Nanobody substitutions against a Planococcaceae DUF4279 protein

The surface this nanobody covers is a set of beta strands and neighboring loops on a DUF4279 domain-containing protein from Planococcaceae. The structures and binding effects described here, however plausible, are computed rather than measured.

Target sequence: MSSCTNIYCSLNFVSNEVVDLKEFRKDFQLYERLTWVKGDLQFPEYETSTRLESRITIRSEISENNDGESIINAFFEDLLQKKERLLQLKEIYSGEIFFEIIINLESDDSPIVRLQSPHLAFLTELDATLDSYVYDYKERA

Starting nanobody sequence: EVQLVESGGGVVQPGGSLRLSCVASRILTRRNTMAWYRQTPGNQRDWLATINSGGDTAYADSVKGRFTVSRDNAKNTVYLQMNSLRPEDTALYYCRDDYIDYWGQGTLVTVSS

Structure prediction before any mutation:
């Protein structure tokens, strides 16, 4: 079965403070694999493997049929409705917010990333950046 | 294409030094925490050191004081300076971005007694 190009996006909240994850879980579904609190042990067998900052990740669904625009729009619409909570948490924990769009290319697809005007304004209000990463798997073995 | 390429390994005498490099050709490491690991045959990979985007570091006790991790975000490069090398440091060395579930080929360090 050939793999398809897929797209997903995430909001990443980073702080140099210890955060209370319950404050985030009240309103957001966290992506737990990429979520940790400063000071947590990354590896239990290495007592010095403490996380150097807190990171909270909220991730979209992953597109499976090259429908990335729909996934991106739904993700930003949901977060936009929670803007005031994000701003509050940002203030409480001196957080920095950045968004990522991940494109995993598996074929000769030409995916389109399109953000709508309200979503661009939303990024500005959060003082957030948007990073896009394209991972090209077309040439694998 | 996503690549983390380790280099700088080689053969060195005990007490010697090596500097390993890890270049991320398409990954902007400015926001990601990067780490060094090593592996000997038949064993799992051991964590050695971590460095975040701000330059804060953590080390495994076995290498603290001998190894130094650093980064140059403008070059998308992470370094591991290894001093006072011992035969037990002989291993295949890897760098990794915690965001990416991917292991490269690594770079071999041999400390001959």

Numbering is sequential along each chain, not by an antibody scheme. At the start, the binder's CDR1 and CDR3 reach strand residues such as Arg55, Phe98 and Asp131. CDR2 meets the target's Leu52 and Glu53, and framework Tyr37 and Trp47 lie against the loop bearing Phe43. Each design is built from and compared with the best so far, called the working design.

The first design makes Thr29Ser and Arg31His in CDR1. Thr29 has no steady contact, while Arg31 packs on the target's Phe98, hydrogen bonds to Thr129 and forms a salt bridge with Asp131. The predicted outcome for binding is essentially no change, and the pair is set aside. Ser29 hydrogen bonds to the target's Glu100 and rests on Tyr133, while His31 keeps only Phe98. Gains and losses may cancel.

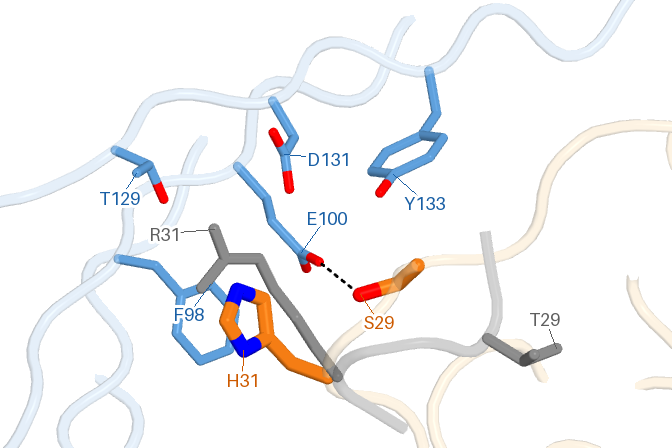
Thr29Ser and Arg31His near the target's Phe98, Glu100, Asp131 and Tyr133, with old side chains gray, new ones orange and target residues blue. These views use one predicted model apiece and draw its polar contacts as dashes; only those that persist from model to model count as bonds in the text.

Next come Leu28Met in CDR1 and Asp98Leu in CDR3. Leu28 grazes the target's Tyr133, and Asp98 hydrogen bonds to Gln42 and pairs with Arg51. In the model, these substitutions seem highly unfavorable to binding. No reliable pose emerges. A hydrocarbon side chain facing polar partners is a plausible cause, though Met28 may contribute.

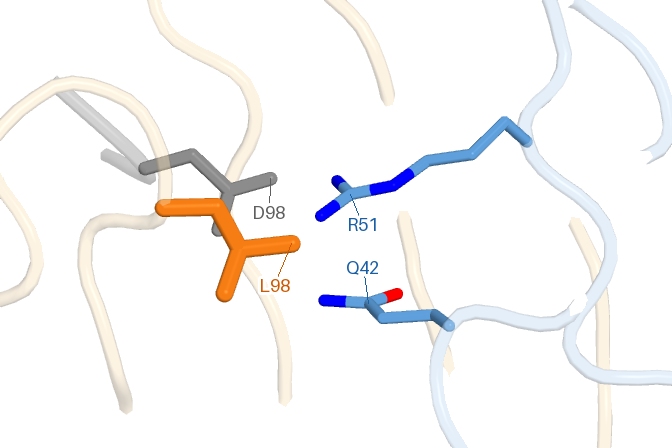
Asp98Leu beside the target's Gln42 and Arg51.

Arg31His returns with Ile100Arg in CDR3. Arg31 touches the target's Phe98, Thr129 and Asp131, and Ile100 only brushes Tyr135. Introduce both and what you get is a predicted improvement in binding, so this becomes the working design. Arg100 hydrogen bonds to the target's Tyr8 and packs on Tyr135. His31 keeps Phe98, and the binder's Asp98 loses its salt bridge. Arginine's reach and polar tip may suit these tyrosines, but neither substitution is tested alone.

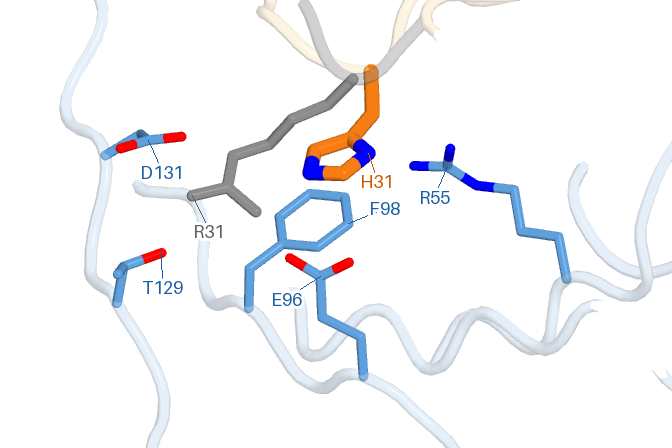
Arg31His with the target's Phe98, Thr129 and Asp131.

Thr29Ser is now paired with Arg100Thr. In the working design, Thr29 packs on the target's Glu100 and Tyr133, and Arg100 meets Tyr8 and Tyr135. With this variant, binding is expected to decrease. Ser29 again bonds to the target's Glu100, but Thr100 loses both tyrosines and only skims Arg33. Threonine is probably too short to stand in for arginine, even though the binder's Asp98 regains its salt bridge.

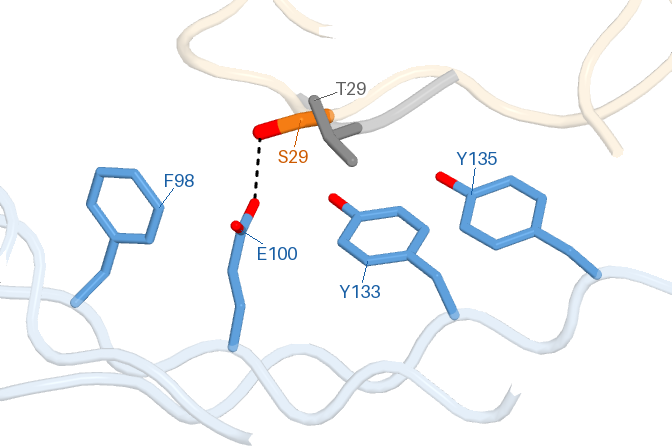
Thr29Ser among the target's Phe98, Glu100, Tyr133 and Tyr135.

The following design combines Thr29Ser with Arg100Phe, replacing the same threonine by the target's Glu100 and the same arginine by Tyr8 and Tyr135. Once they are made, the binder is predicted to grip more loosely than the working design. Ser29 bonds to the target's Glu100, and Phe100 packs on Tyr135 but cannot bond to Tyr8. Bulk alone appears not to replace arginine, although the accompanying serine clouds both comparisons.

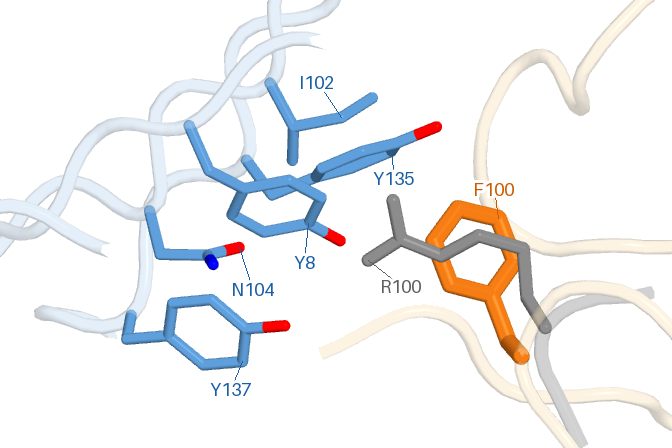
Arg100Phe near the target's Tyr8, Ile102 and Tyr135.

Ile27Leu in CDR1 comes with Asn52Asp in CDR2. Ile27 lightly touches the target's Tyr133 and Tyr135, while Asn52 packs on the target's Leu52 and hydrogen bonds to Glu53. For predicted binding, the pair is very harmful. The model cannot place the binder with confidence. Aspartate lacks asparagine's hydrogen bond donor and brings a negative charge toward Glu53, so repulsion is a reasonable suspicion, though Leu27 is not cleared.

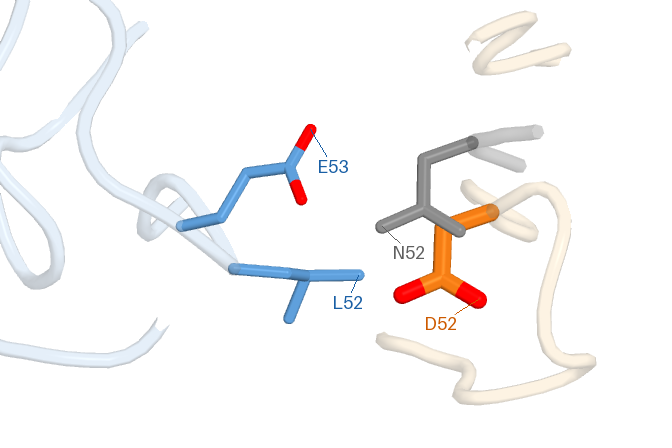
Asn52Asp beside the target's Leu52 and Glu53.

Another change is made to the binder: Ile27Tyr with Asp56Ile. Ile27 sits at the edge of the target's Tyr133 and Tyr135, and Asp56, in CDR2, packs on Leu52. The computed outcome for binding is a steep decline. Tyr27 packs on Tyr133, Ile56 scarcely reaches the target's Leu52, and the pose shifts. The binder gains some hydrogen bonds, but its Val2 leaves Tyr135 and its Thr29 leaves Tyr133. The larger ring may displace the binder, though either substitution could be responsible.

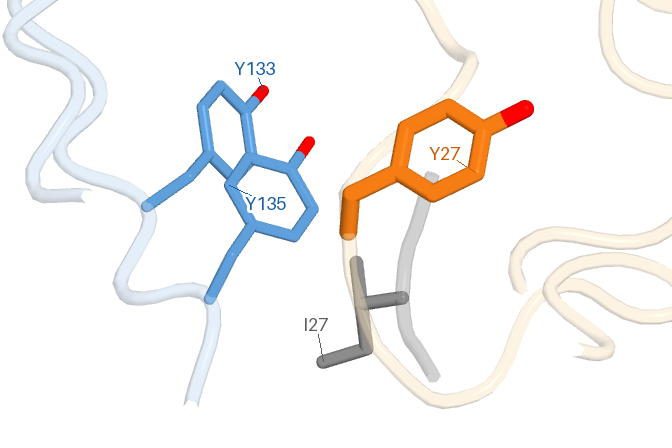
Ile27Tyr beside the target's Tyr133 and Tyr135.

Leu28Val shortens a binder side chain that has only slight contact with the target's Tyr133. Placed in the working design, it seems inconsequential for predicted binding and is not kept. Val28 makes the same faint contact, which suggests that little depends on leucine's length.

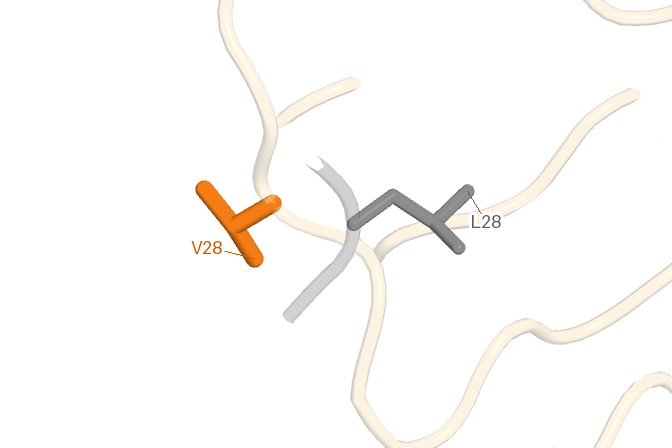
Leu28Val, with the old binder laid onto the new pose and no target residue close enough to draw.

In CDR2, Thr57Ser is paired with Tyr59Asp. Thr57 grazes the target's Leu52, and Tyr59 hydrogen bonds through its backbone to Thr48. Introduce these and the model gives no real shift in binding, so the working design stands. Both contacts persist. A backbone bond does not need a particular side chain, which probably explains why the ring can go.

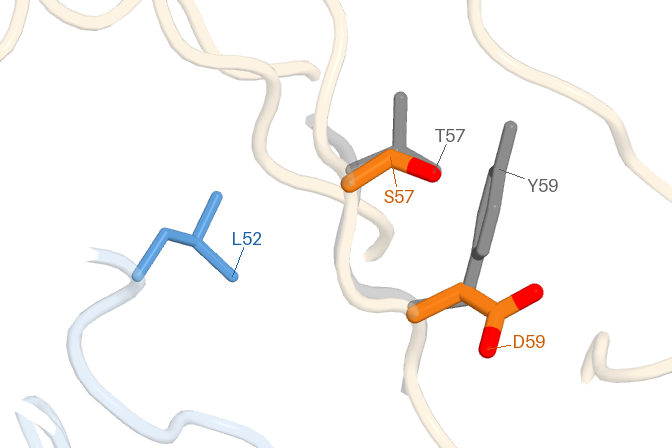
Thr57Ser and Tyr59Asp with the target's Leu52.

Thr33Gly in CDR1 and Thr57Tyr in CDR2 replace threonines that lightly touch the target's Glu53 and Leu52, respectively. For this variant, binding is expected to fall sharply. There is no trustworthy pose, and such faint original contacts do not explain the loss. Glycine might loosen CDR1, or tyrosine might crowd the interface.

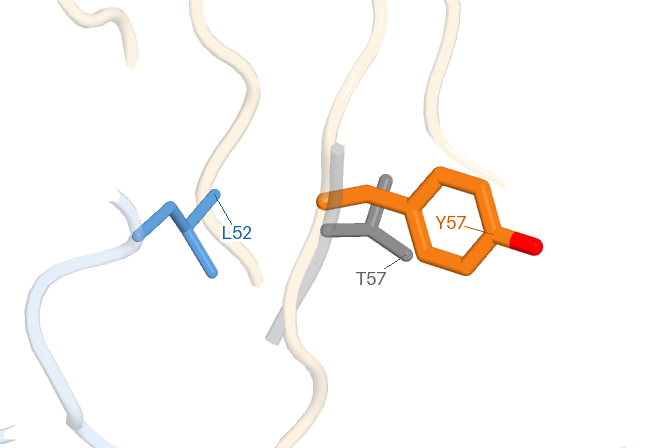
Thr57Tyr beside the target's Leu52.

Thr50His and Tyr59Phe both lie in CDR2. The binder's Thr50 skims the target's Gln42 and Leu52, and Tyr59 makes its backbone bond to Thr48. With both made, the binder is predicted to grip about as tightly as the working design, which stays. His50 bonds to the backbone of the target's Thr50 and packs on Leu52, and Phe59 keeps the Thr48 bond. The added contacts bring no evident benefit.

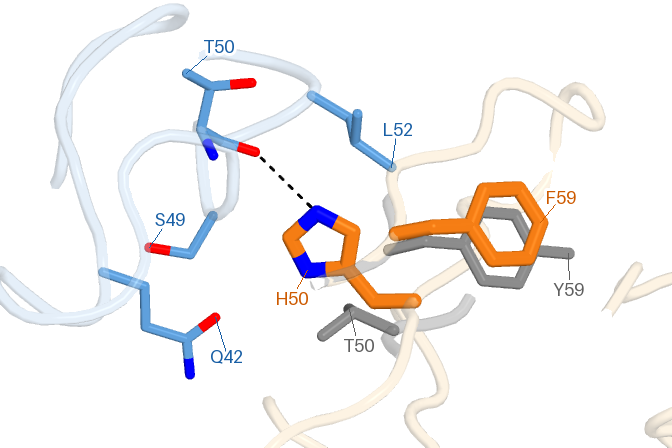
Thr50His and Tyr59Phe near the target's Gln42, Ser49, Thr50 and Leu52.

Thr33Pro replaces the CDR1 threonine that just reaches the target's Glu53. For predicted binding, it is strongly beneficial, and the variant becomes the working design. Pro33 packs on the target's Trp36. Nearby, the binder's Asn32 gains a hydrogen bond to Arg55, Tyr99 trades its bond to Arg55 for one to the target's Thr57, and Arg100 settles on Tyr133. Proline packs well against aromatic rings and restricts the backbone, so it may both supply a contact and hold CDR1 in a useful shape.

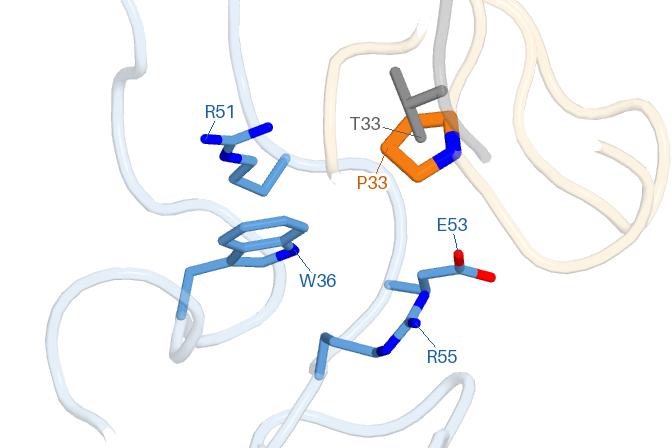
Thr33Pro with the target's Trp36, Arg51, Glu53 and Arg55.

The next change is Ala58Tyr with Tyr59Arg in CDR2. Ala58 brushes the target's Thr48 and Leu52, and Tyr59 has the backbone bond to Thr48. The predicted outcome for binding is a large decline. Tyr58 packs on the target's Ser49, Thr50 and Leu52, and Arg59 keeps the backbone bond, but the binder's Asn52 loses its packing on Leu52. The new ring may crowd CDR2 out of position. Position 59 has tolerated other residues, though a positive charge there could also be at fault.

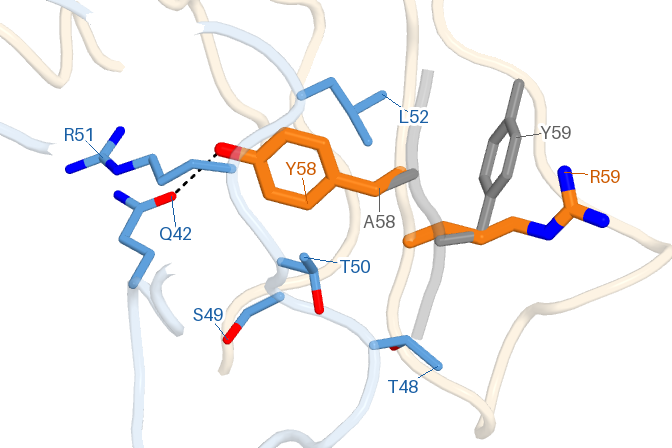
Ala58Tyr and Tyr59Arg along the target's Thr48, Ser49, Thr50 and Leu52.

Leu28Gln is combined with Tyr99Met in CDR3. Leu28 now packs on the target's Tyr133, while Tyr99 packs on Leu34, Trp36 and Arg55 and hydrogen bonds to the target's Asn12 and Thr57. In the working design, the pair appears unfavorable to modelled binding. Gln28 and Met99 keep the packing, but the bonds to Asn12 and Thr57 disappear, as does the one from the binder's Asn32 to Arg55. The missing tyrosine hydroxyl is a likely reason, although it is not isolated.

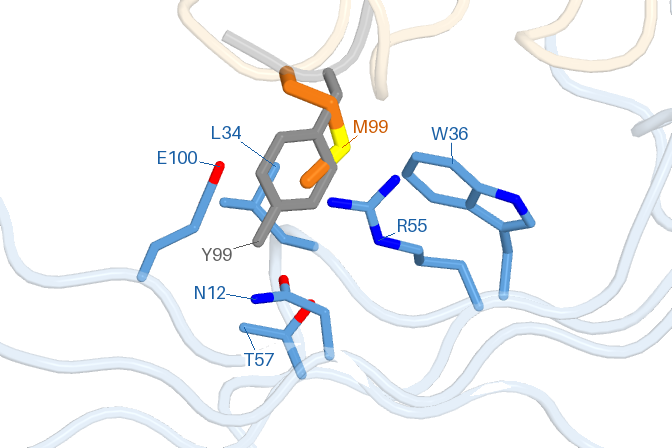
Tyr99Met among the target's Asn12, Leu34, Trp36, Arg55 and Thr57.

Leu28Thr alters the binder residue resting on the target's Tyr133. Introduce it and predicted binding hardly moves, so leucine stays. Thr28 packs on the same ring. As with valine, a smaller branched side chain appears sufficient.

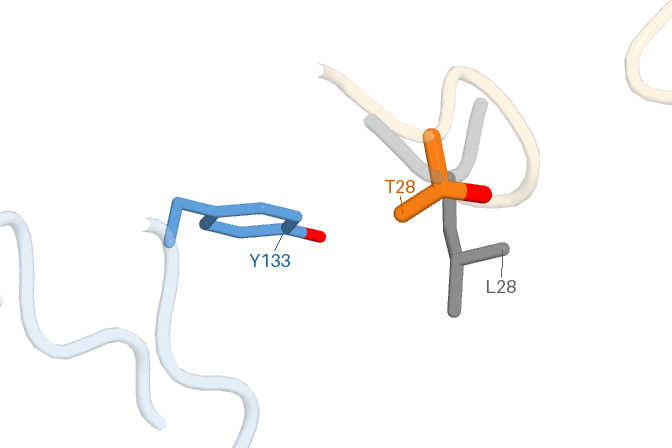
Leu28Thr beside the target's Tyr133.

Arg100Gly removes a binder side chain that now forms a salt bridge with the target's Glu100 and both packs on and hydrogen bonds to Tyr133. Binding is expected to drop far below that of the working design. Gly100 has no steady contact, and the binder also loses the links from Asn32 to Arg55, Pro33 to Trp36 and Tyr99 to Asn12. Arginine's own contacts probably matter, and glycine's flexibility may unsettle the neighboring loops too.

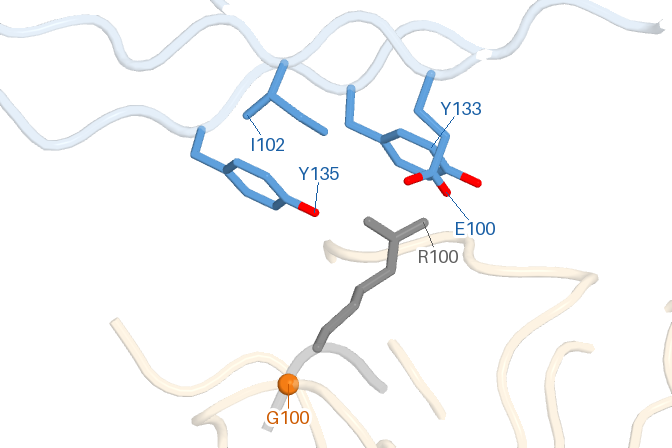
Arg100Gly near the target's Glu100, Ile102, Tyr133 and Tyr135.

The best design overall carries Arg31His, Thr33Pro and Ile100Arg. It is predicted to bind far better than the starting nanobody, with a confidently modelled interface.

Final nanobody sequence: EVQLVESGGGVVQPGGSLRLSCVASRILTRHNPMAWYRQTPGNQRDWLATINSGGDTAYADSVKGRFTVSRDNAKNTVYLQMNSLRPEDTALYYCRDDYRDYWGQGTLVTVSS

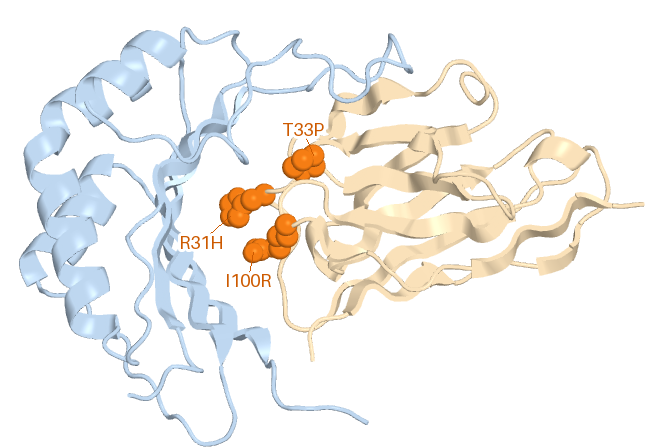
The whole final complex, with the target pale blue, the binder pale orange and the side chains at positions 31, 33 and 100 as orange spheres.

Against this target, the predictions most clearly favor proline at binder position 33, against Trp36, and a long, positive side chain at position 100, reaching the target's Glu100 and Tyr133. More tentatively, they favor tyrosine at 99 for both packing and hydrogen bonding, aspartate at 98 toward Gln42, and a neutral hydrogen bond donor at 52 toward Glu53. The binder's Arg30 pairs with Asp131 and its His31 rests on Phe98. Framework Tyr37, Asp46 and Trp47 cover the target's loop around Phe43 and Tyr46, though they are never varied.

The predictions leave some freedom at binder position 28, which accepts valine or threonine, and at 59, which binds through its backbone. They argue against glycine at 100 and, from paired substitutions only, against threonine or phenylalanine at 100, glycine at 33, a negative charge at 52, leucine at 98 and large rings at 27, 57 or 58. Added contacts alone are a poor guide to predicted binding here, especially when they come with the loss of existing ones.